Mutations in a nanobody designed against oligoribonuclease

Target, oligoribonuclease: MRDELVWIDCEMTGLDLGSDKLIEIAALVTDAELNVLGDGVDVVIHADDAALAAMGEVVTEMHSRSGLIDEVKASTVDLATAEEMVLDYIRTHVKAPKTAPLAGNSIATDRAFIVRDMPALDAYLHYRMIDVSSIKELCRRWYPRIYFGQPVKGLTHRALADIHESIRELQFYRRTAFVAPPGPSTSEIEAVAAALDEGKDAPGPSDSASAPPTG

Starting nanobody: DVQLVESGGGLVQAGGSLRVSCAASGRTFLIYAMGWFRQAPGKEREFVAAIIWNKDEEYYADSVKGRFTISRDSAKNTVYLQMNSLKPEDTAVYYCAADDGGNLLGFFEGLGDDYWGQGTQVTVSS

Predicted structure:
Amino acid sequence: MRDELVWIDCEMTGLDLGSDKLIEIAALVTDAELNVLGDGVDVVIHADDAALAAMGEVVTEMHSRSGLIDEVKASTVDLATAEEMVLDYIRTHVKAPKTAPLAGNSIATDRAFIVRDMPALDAYLHYRMIDVSSIKELCRRWYPRIYFGQPVKGLTHRALADIHESIRELQFYRRTAFVAPPGPSTSEIEAVAAALDEGKDAPGPSDSASAPPTG
Amino acid sequence: DVQLVESGGGLVQAGGSLRVSCAASGRTFLIYAMGWFRQAPGKEREFVAAIIWNKDEEYYADSVKGRFTISRDSAKNTVYLQMNSLKPEDTAVYYCAADDGGNLLGFFEGLGDDYWGQGTQVTVSS
Repeated sequence: MRDELVWIDCEMTGLDLGSDKLIEIAALVTDAELNVLGDGVDVVIHADDAALAAMGEVVTEMHSRSGLIDEVKASTVDLATAEEMVLDYIRTHVKAPKTAPLAGNSIATDRAFIVRDMPALDAYLHYRMIDVSSIKELCRRWYPRIYFGQPVKGLTHRALADIHESIRELQFYRRTAFVAPPGPSTSEIEAVAAALDEGKDAPGPSDSASAPPTG
Repeated sequence: DVQLVESGGGLVQAGGSLRVSCAASGRTFLIYAMGWFRQAPGKEREFVAAIIWNKDEEYYADSVKGRFTISRDSAKNTVYLQMNSLKPEDTAVYYCAADDGGNLLGFFEGLGDDYWGQGTQVTVSS
């Protein structure tokens, strides 16, 4: 329906949209409860020797250690084919276009490359995003015990495995930073809304207990 | 929060060695990667070396490979940069940086690192 999330992670030769290439894309679909649907898809995209030689030395080392460079050289998959493989998986679980938000960590960076290189994929996604890094930033500001209690990440710099780490991170925040379902009562919600409207006319922070937590 | 304090900078003759350190304090268990950048006068800041905190993965800029070694002491939450065979071109302010599990590509580019030290001056005389 409109409850699914489309999780994507991309690997690139670098972060410059003018010169850098997309070399791996992975996708997983989850339901609203963050249960993974199907096995996902992970596509390594061919890049020629000139594009790989243009990578910085540190980036080359990172992708060599993960094994990605050898897979990129061996791949026969171009951007159009990779896009269709990703869309085929997504359409299995998301039946209507423009209903599922794009999710991940710092996902706007990935979306910029998707808009450039995979416009049909971008057009199938909802324009809204779920950026786990934004929730992390709120936790750092408002819930330092949660922020500093997050599990250690086991990032491999391979796209599908790194998506699982992003999902695990969001599951952590859901259990620690969000009120348990079904959340506040209708009356509690209305009281918060009323307090915010009254604050527009009030001289400063009130003695209300409804203020968001600090720190 | 995480605070980074560099020390160990100074003046050294070409061919000499120097060890700089970066002590992390606060809630350091979230650090995914720590490393060093440097900035010479009139130049852009450049990546020097990094270590992935929970792995034996070290990364070096080509200009320092074989001469510099990054290491850590987990008990002290400290990262060291051992700089050998120093050249006048190594003269710079050396900055410690830490990433909390974000984008490693961004970290190498010096973009949006979560925590930075104030820097320590290394001067290599000819």

The site has two main parts. On one side, binder F47, Y59, L104, L105 and F108 cover a largely hydrophobic patch around target L15, V58, V59 and M62, bordered by E57, E61 and R65. On the other, CDR1 and parts of CDR3 meet target K136, Y147, F148 and H157. Numbering is sequential along each chain. All structures and effects on binding described here are computed, not measured.

The first mutant combines F29S, E57D and E109Y and gives a predicted gain over the start. In CDR1, S29 gives up most of the phenylalanine's packing against target F148. In CDR2, D57 forms a salt bridge with target R65, which the glutamate only brushes, while Y109 in CDR3 adds contact with target L15. These additions plausibly outweigh the lost packing and a lost hydrogen bond from binder K55 to the target L155 backbone. This mutant becomes the current lead.

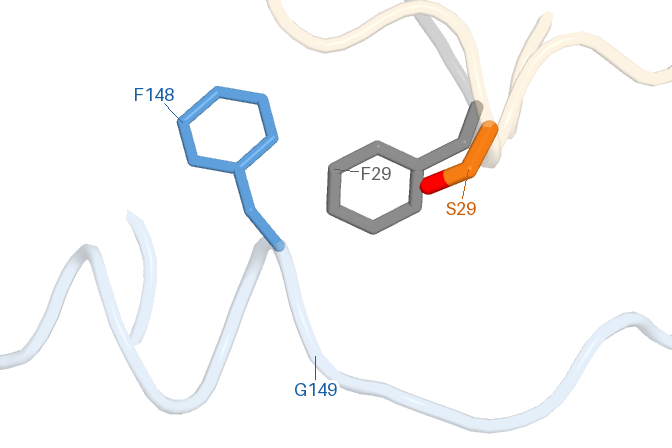
F29S near target F148 and G149, with the old side chain gray, the new one orange and target residues blue. Only one of the repeated predictions is pictured each time, with dashes for its possible hydrogen bonds; the discussion ignores those that don't recur across predictions.

D57Q, L104T, L105M and F108L together cause a large predicted loss. In the current lead, D57 pairs with target R65 and the other three residues surround target M62. The mutant cannot be placed reliably, so removal of the charge and thinning of this hydrophobic cluster are only possible explanations.

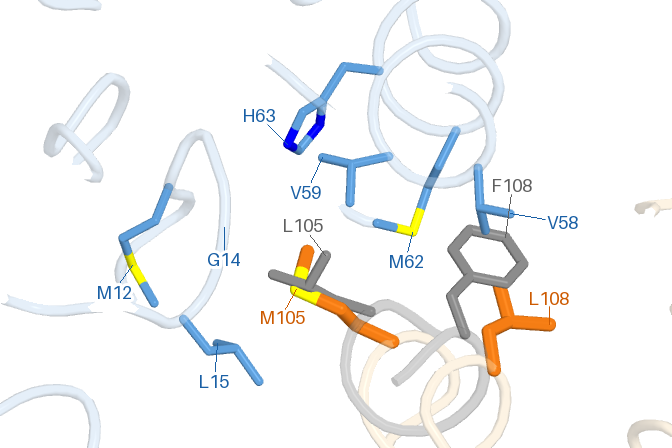
L105M and F108L near target L15, V58, V59 and M62.

A large predicted loss also follows D100G, G101T and F108L. Glycine removes the salt bridge from binder D100 to target K136 and its hydrogen bond to target Y147. T101 lacks the backbone hydrogen bond to target K153, and binder Y32 lets go of target H157. L108 still meets target V58 and M62, though with a smaller side chain, so the damage may be cumulative.

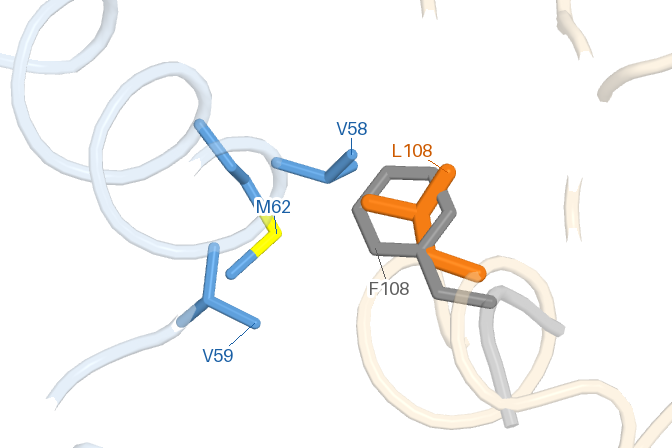
F108L beside target V58, V59 and M62.

With D57W and G101Q, predicted binding is essentially unchanged, and the current lead stays. W57 lies against target R65 without a salt bridge. Q101 hydrogen-bonds to target K136 in place of the glycine's backbone bond to target K153, while binder D100 loses its pairing with K136 and binder Y115 its bond to target Y147. New and lost contacts may roughly cancel.

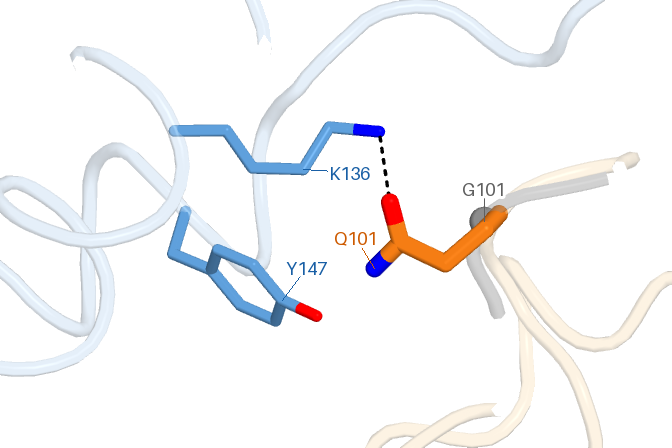
G101Q with target K136 and Y147.

The mutant carrying Y59R, G101A, L111Y and D114G shows a large predicted loss and has no dependable bound model. In the current lead, Y59 spans target V58, E61, M62 and R65, so arginine would replace an aromatic ring with a positive charge near another. D114G also removes the acid that pairs with target R140. Either could contribute.

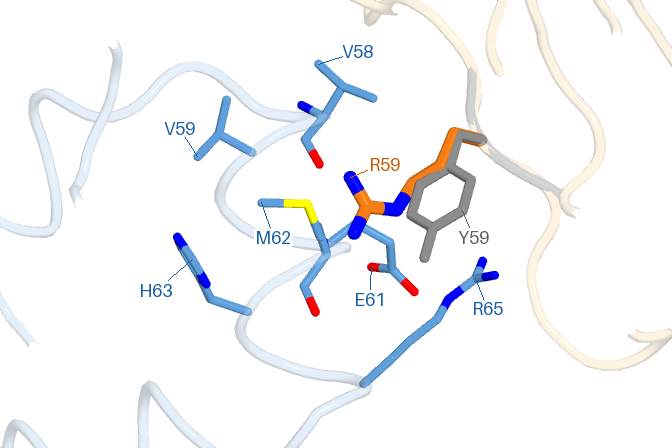
Y59R, laid onto the earlier design's pose, near target V58, E61, M62 and R65.

Combining R27Y, L30P, Y59F and L104P brings a predicted loss. Each new residue keeps its predecessor's partners, with F59, for example, still on the helix bearing target M62, so the local contacts explain little. Elsewhere, two polar contacts appear, but binder D57 packs less against target R65 and binder D100 approaches the like-charged target E137. The prolines may also constrain their loops unfavorably.

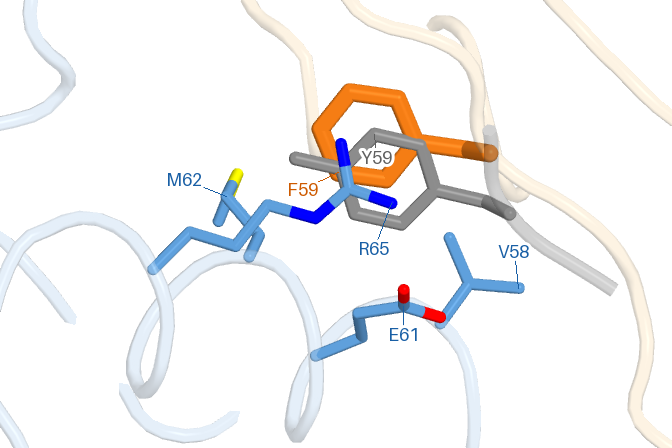
Y59F among target V58, E61, M62 and R65.

R27T with Y59H produces a large predicted loss, and the binding mode becomes uncertain. Threonine is much shorter than the arginine that rests on target F148, and histidine is smaller and more polar than the tyrosine covering target V58 and M62. The pair may weaken both parts of the interface at once.

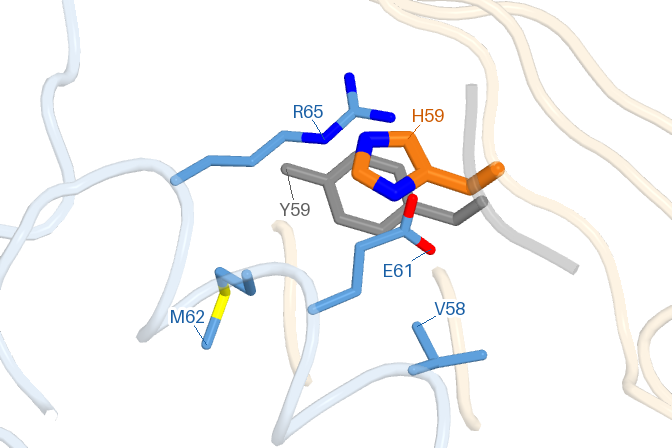
Y59H with target V58, E61, M62 and R65.

D100L and L111I leave predicted binding about level and are not kept. L100 trades the aspartate's bonds to target K136 and Y147 for packing on Y147, and binder Y115 loses its hydrogen bond to that tyrosine. I111, like the leucine, only grazes target L15. The charge at binder position 100 thus seems dispensable here, perhaps because packing replaces it.

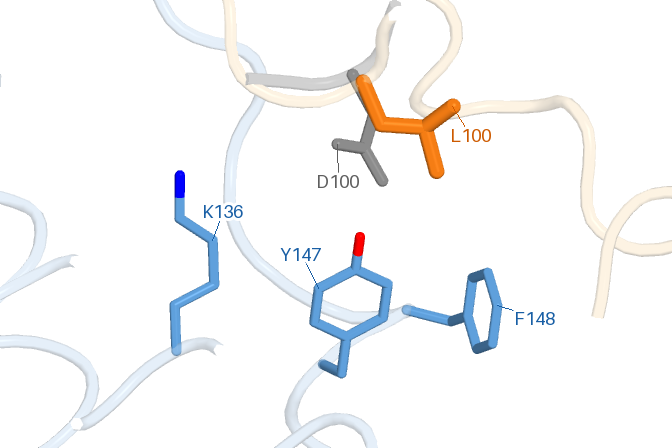
D100L near target K136, Y147 and F148.

Neither a predicted gain nor a loss emerges from E58T and G102T, so the current lead stands. Binder position 58 bonds to target R65 through its backbone, which threonine does as well. T102 remains at the edge of contact, brushing target K153 and L155 where glycine brushes target L155 and H157.

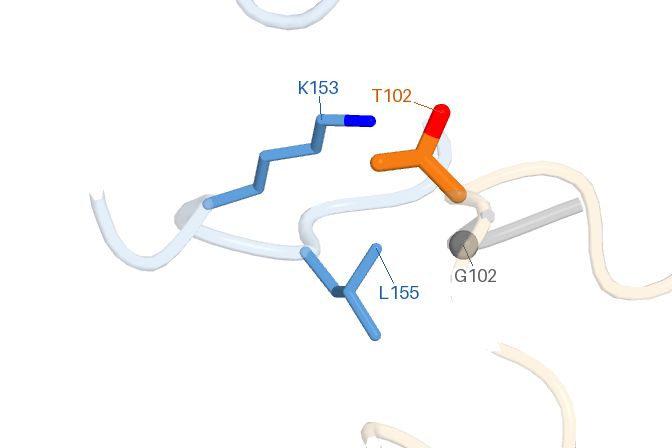
G102T beside target K153 and L155.

For N54Y, G102P and Y115N, the result is a large predicted loss with no trustworthy placement. Of the original residues, only Y115 makes a firm contact, a hydrogen bond to target Y147. Earlier mutants lose that bond without net cost, so loss of the ring, proline strain in CDR3 or added bulk in CDR2 may matter more.

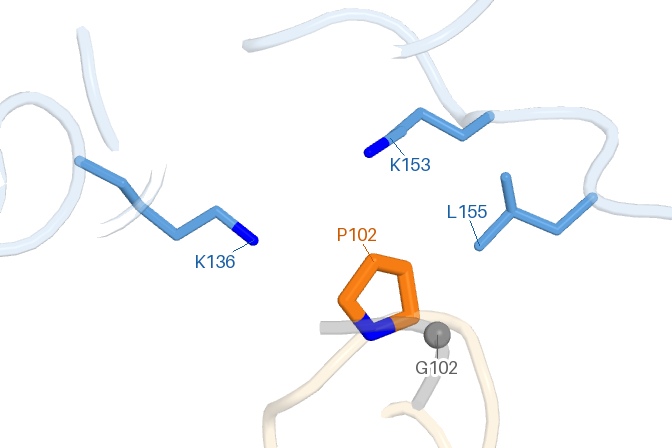
G102P near target K136, K153 and L155.

L30I and E58T make no appreciable predicted difference and are set aside. Isoleucine, as large and hydrophobic as leucine, keeps the contacts with target Y147, F148 and Q150. T58 again preserves the backbone bond to target R65. A new hydrogen bond from binder S29 to the target F148 backbone brings no evident benefit.

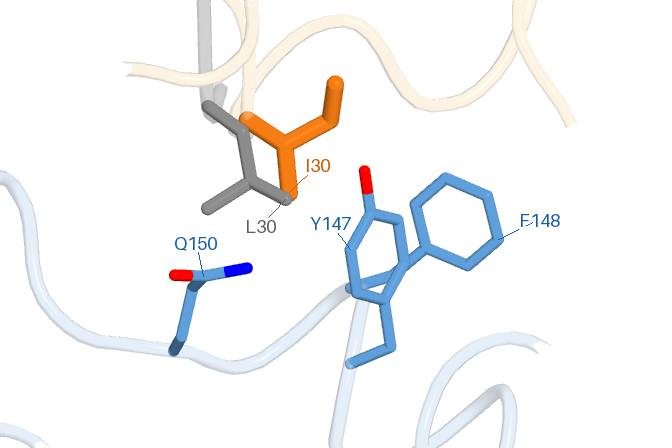
L30I against target Y147, F148 and Q150.

Pairing G102T with G106L yields a predicted gain. Both glycines have little contact with the target, whereas T102 now packs against target N105 and hydrogen-bonds to target K136 and K153, and L106 rests on target L15. Binder D100 exchanges its bond to target Y147 for a salt bridge with K153, and binder L105 reaches target M12. Since G102T is neutral alongside E58T, L106 may help directly or by repositioning the loop. Both mutations enter the current lead.

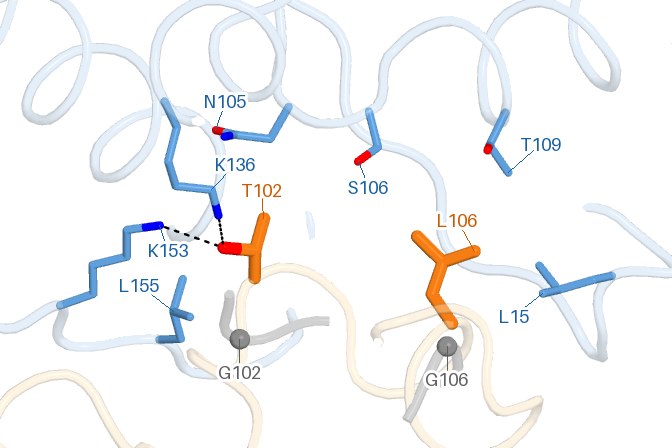
G102T and G106L with target L15, N105, K136 and K153.

R27V, D100L, L105A and Y109F lead to a large predicted loss, leaving no reliable complex to inspect. Alanine is unlikely to fill the space binder L105 occupies among target M12, G14, L15, V59 and M62. F109 lacks the hydroxyl that probably bonds to the target L15 backbone. D100L, tolerated earlier, now removes salt bridges to both target K136 and K153.

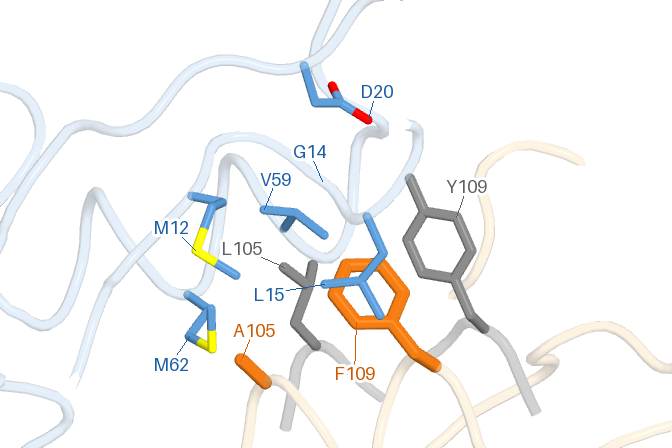
L105A and Y109F near target M12, G14, L15, V59 and M62.

A33V, E58T, L105M and D113S deliver a predicted gain and are carried forward. M105, flexible and hydrophobic, keeps the leucine's contacts except that with target M12, and T58 retains its backbone bond to target R65. Binder positions 33 and 113 have no stable target contact before or after, although binder Y32 now reaches target L155. The contacts do not single out a cause.

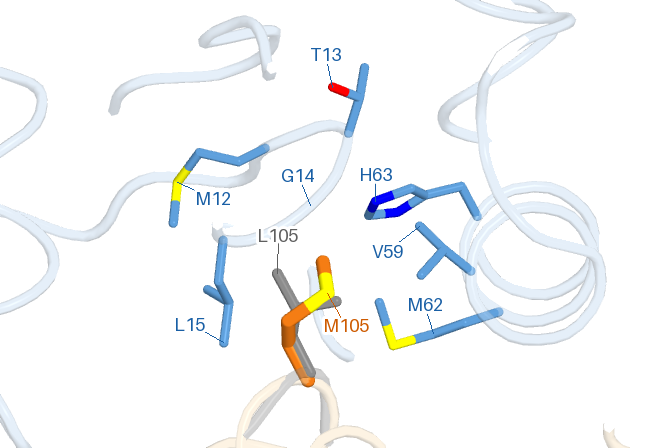
L105M among target G14, L15, V59 and M62.

This last mutant is the best design, with a large predicted gain over the start. It carries F29S, A33V, E57D, E58T, G102T, L105M, G106L, E109Y and D113S.

Final nanobody: DVQLVESGGGLVQAGGSLRVSCAASGRTSLIYVMGWFRQAPGKEREFVAAIIWNKDDTYYADSVKGRFTISRDSAKNTVYLQMNSLKPEDTAVYYCAADDGTNLMLFFYGLGSDYWGQGTQVTVSS

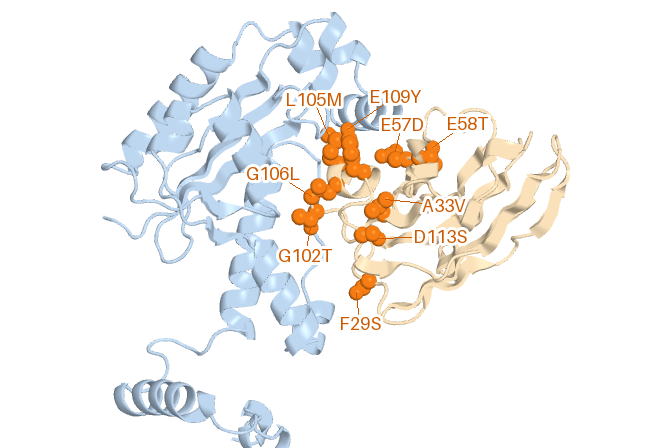
The final complex, with the target pale blue, the binder pale orange and side chains that differ from the start as orange spheres.

Although no mutation is tested alone, the predictions favor broad hydrophobic coverage of target L15, V58, V59 and M62. On the binder, this means tyrosine at 59, leucine at 104 and 106, leucine or methionine at 105, and aromatic rings at 108 and 109. Around that core, they favor binder D57 facing target R65, and an acid at 100 with threonine at 102 near target K136 and K153. Binder R27 and a leucine or isoleucine at 30 cover target F148, while binder Y32 bonds to target H157. The side chain at binder position 58 appears to matter little. The predictions disfavor combinations that shrink the hydrophobic CDR3 residues, replace binder R27 or Y59, or put proline into the contact loops.